Substitutions in a Minibinder Against the Flagellar Rod Protein FlgB

A target surface built from small side chains poses an awkward chemical problem: alanines and serines offer little to grip, so a binder has to find its affinity in close fit, in the few large side chains nearby and in any exposed polar groups. The target here was FlgB from Alphaproteobacteria, a protein of the rod in the bacterial flagellar basal body. The binder was a minibinder of 93 residues. Everything below, structures and outcomes alike, was computed by models, and nothing has been checked at the bench.

Target sequence: MGADRLFGMHGTALQLRSQRLSMLASNIANAATPGYKARDLDFDKAMQRVQGGDSLDAALGDNAGYRVPLQPSMDGNTVELSTEQTLFAENAIGYSTTLSFLEGRVATLTRAIKGE

Starting binder sequence: MSRREARALAKMVAAVFVGGRPGRPTEEHEEGALRMIDEIERSPGLSEDEVMDRLIEIYHEAFADVPDPHSDEQVRLLLAPVFRVVREKARAQ

Co-folded model of the target and the binder:
Amino acid sequence: MGADRLFGMHGTALQLRSQRLSMLASNIANAATPGYKARDLDFDKAMQRVQGGDSLDAALGDNAGYRVPLQPSMDGNTVELSTEQTLFAENAIGYSTTLSFLEGRVATLTRAIKGE
Amino acid sequence: MSRREARALAKMVAAVFVGGRPGRPTEEHEEGALRMIDEIERSPGLSEDEVMDRLIEIYHEAFADVPDPHSDEQVRLLLAPVFRVVREKARAQ
Repeated sequence: MGADRLFGMHGTALQLRSQRLSMLASNIANAATPGYKARDLDFDKAMQRVQGGDSLDAALGDNAGYRVPLQPSMDGNTVELSTEQTLFAENAIGYSTTLSFLEGRVATLTRAIKGE
Repeated sequence: MSRREARALAKMVAAVFVGGRPGRPTEEHEEGALRMIDEIERSPGLSEDEVMDRLIEIYHEAFADVPDPHSDEQVRLLLAPVFRVVREKARAQ
């Protein structure tokens, strides 16, 4: 197992979660914007596509989409603020966890290379 | 962006830094996160890196009581999408 395979999978997760954080932050920032359509990324399906050999761009393109609202609003805005806040927090934890793990792996490899 | 939108985003940022359970941040945490958003909005001529240095200082002041704090690099990476959204919204106004 090479280091690039291990970093590649965690690097992919960071990229997908970063894209998702941007979408969710934009939804929250537009919760009062008439006609705004909330977007999200299906992180699990996108990860499965990349693990199955698809490119990151294909996985993003096929698994990003508009959220179907549970309750239509009068102004056409599909943002459900409590949902966006929950998903943002969950995705941010996943991002932080993956980043902390990857930072630890780099430090371990650096020590091994130096022979200390 | 509107004050209501800014406060909603600030609540989210605070929840992330406290440990990811909604409803756990204090009012001081939420005000600290709002200071971050205000700093982004009030510094349109500064680069992302220059603003981030200021946001990291606010993080250390406002979230000092949180156990197992994020590193400066983690804070920077978590705030990067927030920074870009706030800047895009400010440009549109």

The target site was mostly helical. One part held Leu21, Ser22, Ala25, Ser26 and Ile28; another ran from Leu81 through Gln85, Phe88, Ala89 and Ala92 to Tyr95, Leu99 and Glu103. Between them lay a short stretch, Ala29 to Thr33, with backbone groups open to hydrogen bonding. The binder met this surface with its helix 1 and helix 4. In the starting model, helix 1 placed Glu5, Ala8, Leu9, Met12 and Val16 against the target, while helix 4 contributed Gln74, Leu77, Leu78, Pro81, Val85 and Lys89. In each round, one substitution was made on the best design so far and compared with it.

The first round tried H70Y. His70 sat in the loop before helix 4 and only grazed the target's Ser96. The variant is expected to be a weaker binder, so the starting design was kept. The model gave no reliable placement for Tyr70, and the contacts do not explain the drop.

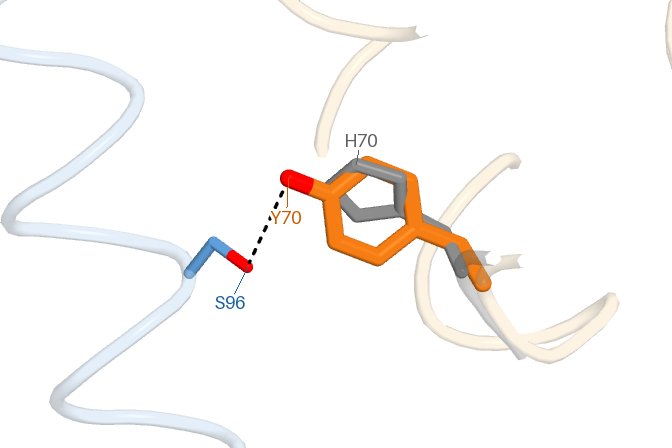
H70Y near the target's Ser96, with the old side chain in gray, the new one in orange and the target residue in blue. In every panel, a dashed line is a polar contact in that particular model; the text counts only contacts that most of the models share.

Next came L9I, on helix 1. Leu9 nestled against the target's Ala25 and Ile28. Predicted affinity fell, and Leu9 stayed. Isoleucine is as greasy as leucine and the same size, so the difference probably lay in side-chain shape, although the variant's own position was too uncertain to show it.

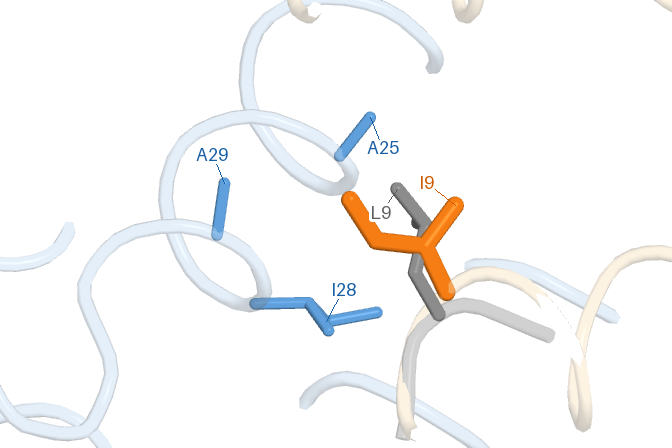
L9I beside the target's Ala25, Ile28 and Ala29.

The following round tested E5R near the start of helix 1. Glu5 touched the target's Ala29 and Ala32, and its side chain hydrogen-bonded to the backbone of Ala32. The arginine variant underperformed in silico and was set aside. No trustworthy pose emerged for Arg5, but the swap reversed the charge at a position that had been making a hydrogen bond, which may be why it suffered.

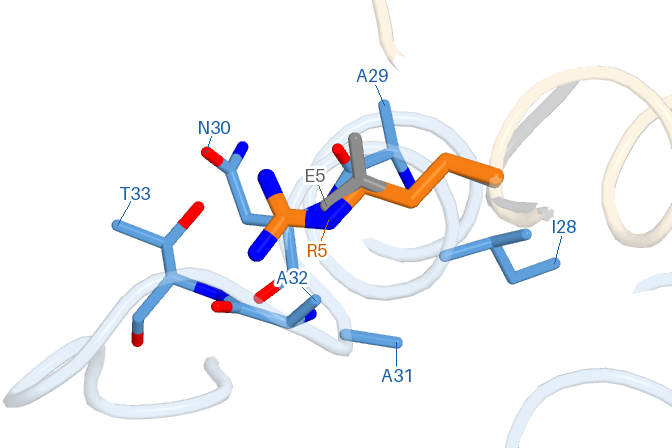
E5R laid onto the earlier design's pose, with the target's Ile28 to Thr33.

Attention then moved to helix 4 with V85M. Val85 rested on the target's Ala25 and Ser26. This variant was inferior by the score, and valine was retained. The model could not place Met85 with confidence; a longer side chain may simply have been too much for a spot lined by small residues.

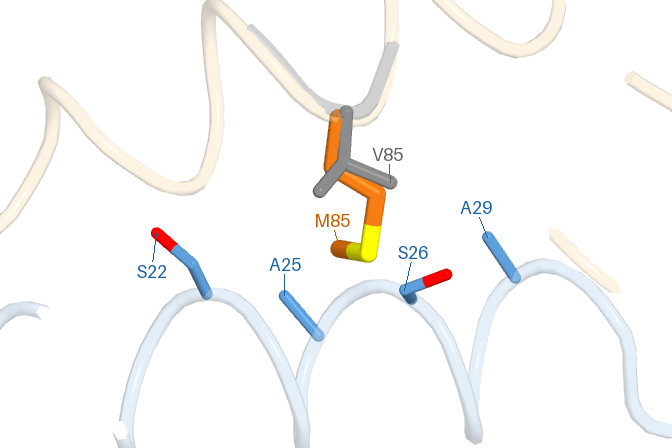
V85M laid onto the earlier design's pose, with the target's Ser22, Ala25, Ser26 and Ala29.

The same position was tried with an aromatic ring, V85Y, again replacing the valine that lay on Ala25 and Ser26. It too is expected to be a weaker binder, leaving the best design so far unchanged. Tyr85 had no dependable position either. Its bulk is a plausible cause, in keeping with the methionine result.

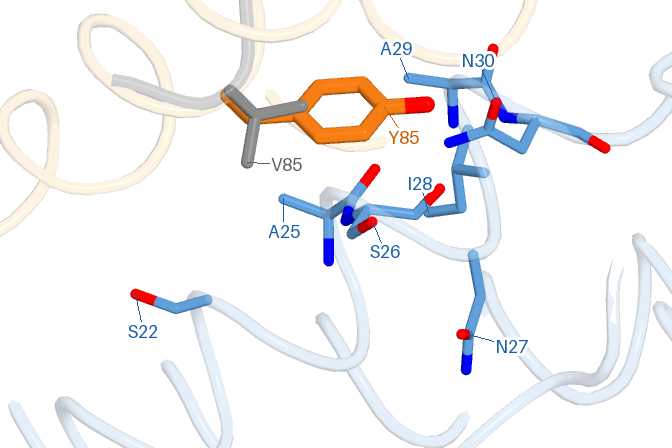
V85Y laid onto the earlier design's pose, with the target's Ser22 and Ala25 to Asn30.

E73L came next, near the start of helix 4. Glu73 brushed against the target's Glu103, one negative charge near another. Predicted affinity rose, and Leu73 was carried forward. The leucine made no steady contact of its own, and Met12 lost its contact with the target's Ile28. The gain therefore probably came from removing a like charge rather than from new packing.

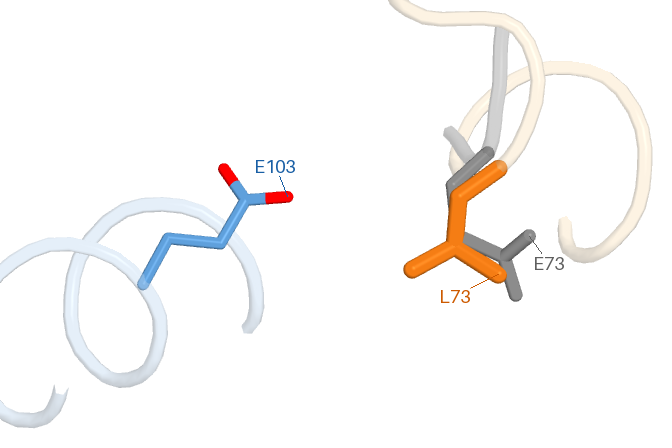
E73L near the target's Glu103.

With Leu73 in place, M12F was tested in the middle of helix 1. Met12 now lay against the target's Gln85, Phe88 and Ala89. The phenylalanine variant ranked as the weaker binder, so Met12 stayed. Phe12 touched Ile28 and Phe88 instead. Elsewhere, Ser71 gained a hydrogen bond to Glu103, Gln74 came to rest on Glu103, and Leu77 exchanged its packing on Tyr95 for a hydrogen bond from its own backbone to that residue. These additions did not rescue the design; the bulky ring may have fitted poorly here.

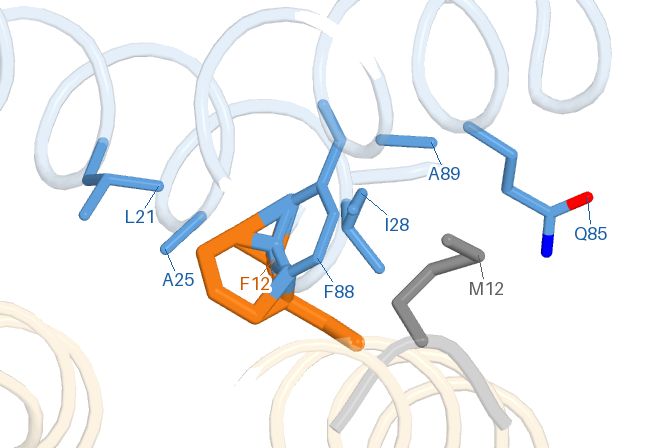
M12F among the target's Leu21, Ala25, Ile28, Gln85, Phe88 and Ala89.

The opposite change in size, M12A, was made at the same position, again replacing the methionine on Gln85, Phe88 and Ala89. It outperformed the best design so far by a large margin in silico, and Ala12 was carried forward. Ala12 still touched Gln85 and Phe88, while Val16 gained contact with Ala89, Leu78 with Ala92, and Val82 with Phe88. A likely reading is that the smaller side chain let its neighbors pack more closely.

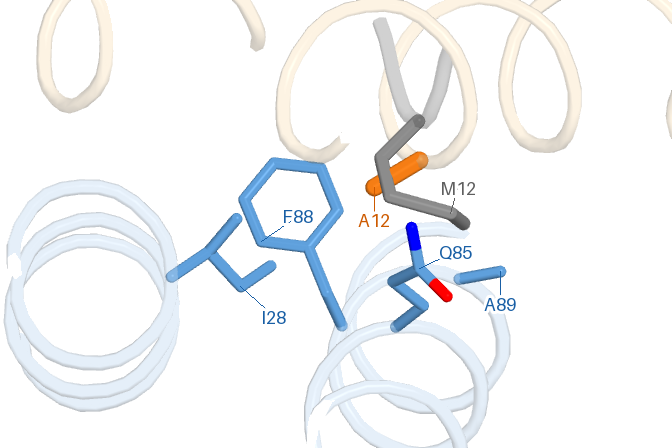
M12A beside the target's Ile28, Gln85, Phe88 and Ala89.

S2V altered the loop at the binder's start, where Ser2 skimmed the target's Ala32. The score was essentially level, so the change was not adopted. Val2 touched Ala32 just as lightly, and a residue with so little contact probably has little influence.

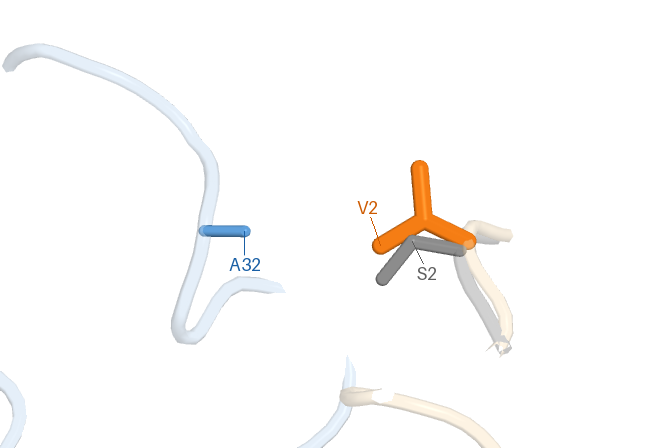
S2V near the target's Ala32.

Position 5 was revisited with E5Q. In the improved design, Glu5 lay on the target's Ala29, Asn30 and Ala32, and its side chain hydrogen-bonded to the backbone of both Ala31 and Ala32. Predicted affinity fell sharply, and glutamate was kept. Gln5 held only Ala29, by packing and a hydrogen bond to its backbone, and Lys89 lost its own hydrogen bond to the Ala29 backbone. Glutamine is nearly the same size as glutamate but carries no charge, so the negative charge itself seems to matter.

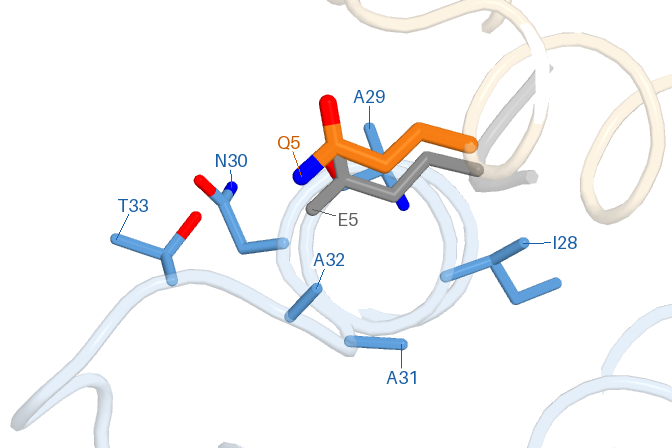
E5Q beside the target's Ile28 to Thr33.

K89Y changed the far part of helix 4. Lys89 hydrogen-bonded to the backbone of the target's Ala29 and to Asn30 and Thr33, and also packed on Asn30. The tyrosine version was inferior by the score, and lysine remained. Tyr89 merely skirted Asn30. Losing the whole set of hydrogen bonds is the likeliest cause.

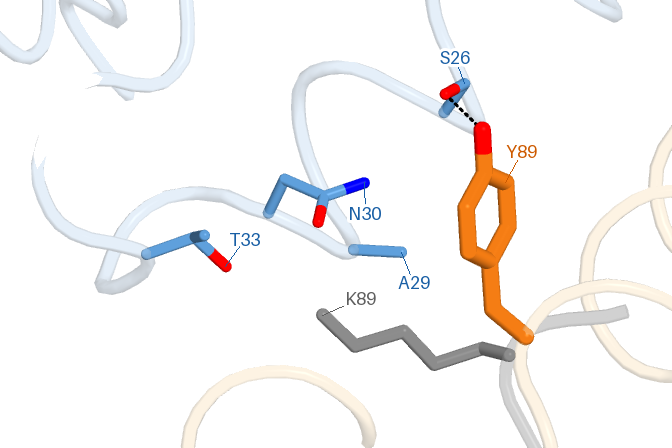
K89Y among the target's Ser26, Ala29, Asn30 and Thr33.

Then P81M was tried on helix 4, where Pro81 sat against the target's Leu21 and Ser22. This variant is expected to be a much weaker binder, and proline was retained. Met81 reached Ser22, Ala25 and Phe88, and Ser71 gained a hydrogen bond to Glu103. However, Ala12 lost Gln85, Val16 lost Ala89 and Leu78 lost Ala92. The larger side chain may have pushed these neighbors out of place.

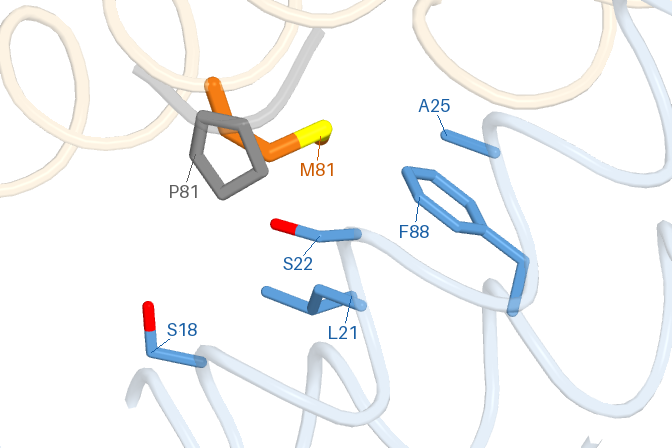
P81M among the target's Ser18, Leu21, Ser22, Ala25 and Phe88.

A15I enlarged a helix 1 residue that only lightly met the target's Ala89. The two designs scored about equally, and alanine stayed. Ile15 did pack on Ala89, but this extra greasy contact apparently bought no clear advantage.

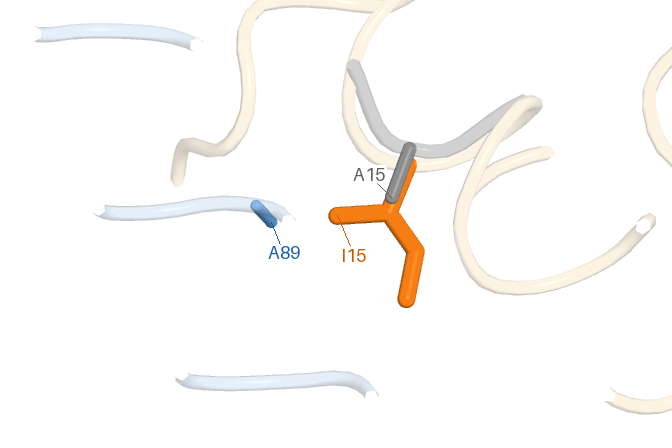
A15I beside the target's Ala89.

M1I addressed the very first residue, a loop methionine lying on the target's Ala29. The isoleucine variant underperformed in silico, leaving Met1 in place. Ile1 barely reached Ala29, plausibly because its side chain is shorter.

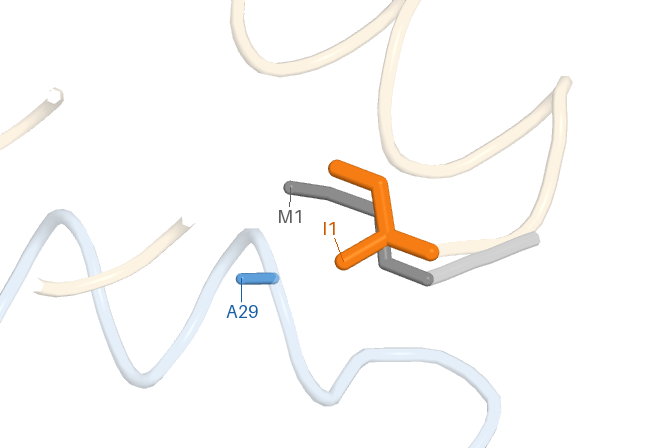
M1I near the target's Ala29.

A8Y put a large aromatic residue on helix 1. Ala8 packed on the target's Leu81, and its backbone hydrogen-bonded to Gln85. Predicted affinity hardly moved, so Ala8 was kept. Tyr8 preserved both interactions and added Ala31, while Glu5 gave up the Ala31 backbone for hydrogen bonds to the side chain and backbone of Thr33. The gains and the loss may have roughly cancelled.

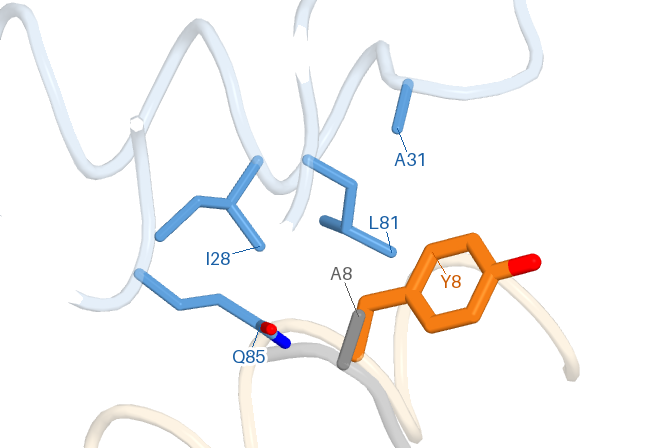
A8Y among the target's Ile28, Ala31, Leu81 and Gln85.

P81L returned to the proline on Leu21 and Ser22. It ranked as a weaker binder, and again proline stayed. Leu81 kept Leu21 but not Ser22; Val16 lost Ala89, and Leu78 lost both Ala92 and Tyr95. Ser71 again gained a hydrogen bond to Glu103. As with methionine, added bulk seems to have disturbed the packing nearby.

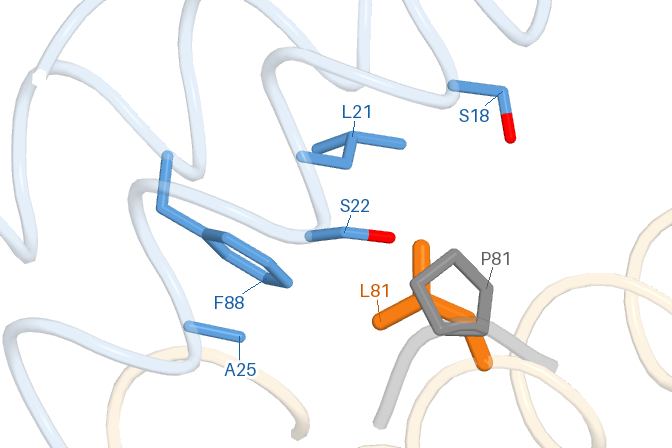
P81L among the target's Ser18, Leu21, Ser22, Ala25 and Phe88.

H70L went back to the loop, where His70 now hydrogen-bonded to the target's Ser96. The outcome was a near tie, and histidine was kept. Leu70 could only graze Ser96, which suggests that this hydrogen bond added little to the prediction.

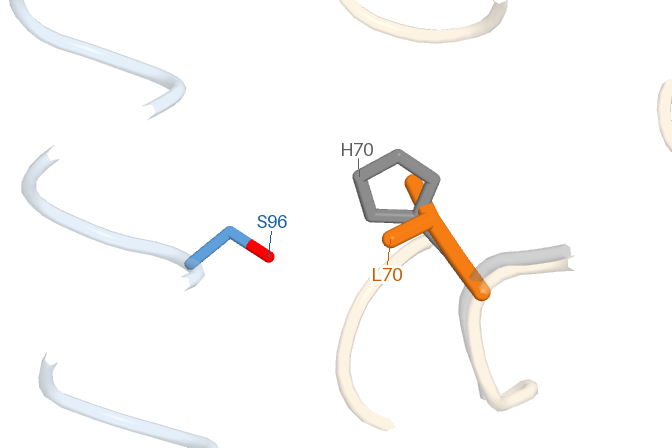
H70L near the target's Ser96.

L73N replaced the leucine adopted earlier, which now just touched the target's Glu103. The score stayed about where it was, and Leu73 remained. Asn73 made the same slight contact. Both residues are uncharged, which fits the idea that the absence of a negative charge counts for more here than greasiness.

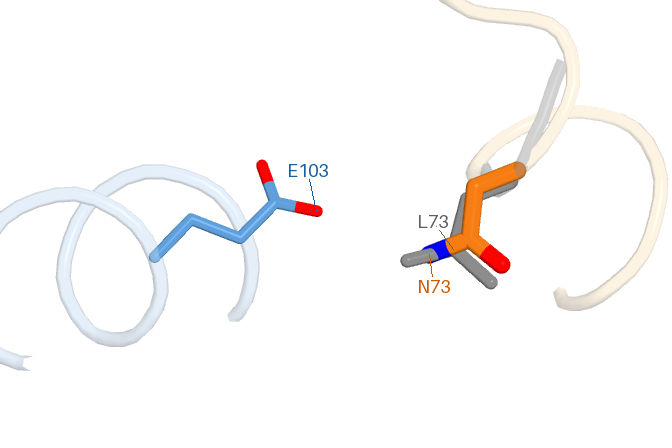
L73N near the target's Glu103.

P81F placed an aromatic ring where Pro81 met Leu21 and Ser22. Its predicted binding was far weaker, and proline held its place. The model found no reliable position for Phe81, though its size is again a reasonable suspect.

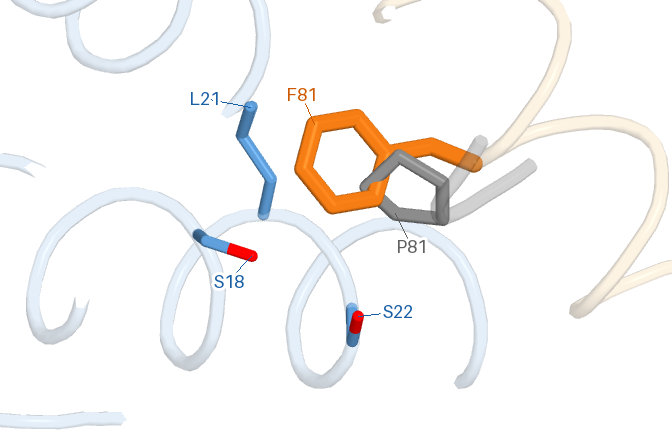
P81F beside the target's Ser18, Leu21 and Ser22.

The best design overall was therefore the starting binder with E73L and M12A, predicted to bind far better than the start.

Final binder sequence: MSRREARALAKAVAAVFVGGRPGRPTEEHEEGALRMIDEIERSPGLSEDEVMDRLIEIYHEAFADVPDPHSDLQVRLLLAPVFRVVREKARAQ

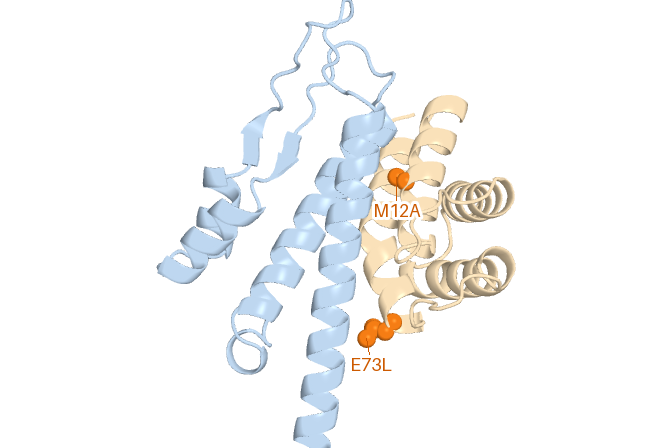
The whole final complex, with the target in pale blue, the binder in pale orange and the side chains that differ from the start as orange spheres.

What do the predictions favor at this site? On helix 1, they favor a negatively charged side chain at position 5, facing the exposed backbone of Ala31 and Ala32; neither the positive nor the neutral replacement served. They favor leucine at position 9, against Ala25 and Ile28, and a small residue at position 12, near Gln85 and Phe88, where alanine did far better than methionine and phenylalanine did worse. On helix 4, they favor proline at 81 and valine at 85, compact residues beside Leu21, Ser22, Ala25 and Ser26; every larger side chain tried at either place lost ground. Lysine at 89 is favored for its hydrogen bonds around Ala29, Asn30 and Thr33, and methionine at position 1 for its reach to Ala29.

Near Glu103, the thing to avoid appears to be a negative charge at position 73, since leucine and asparagine scored alike. Positions 2, 8 and 15 tolerated the one change each received, and position 70 accepted leucine but not tyrosine, for reasons the contacts leave open. Leu77, Leu78 and Val16 pack on Tyr95, Ala92 and Phe88 in the final model, but were never varied, so their importance remains an inference. The broad lesson is that more contact was not always better: on a surface of small residues, the predictions favored side chains that fit closely over those that merely filled space.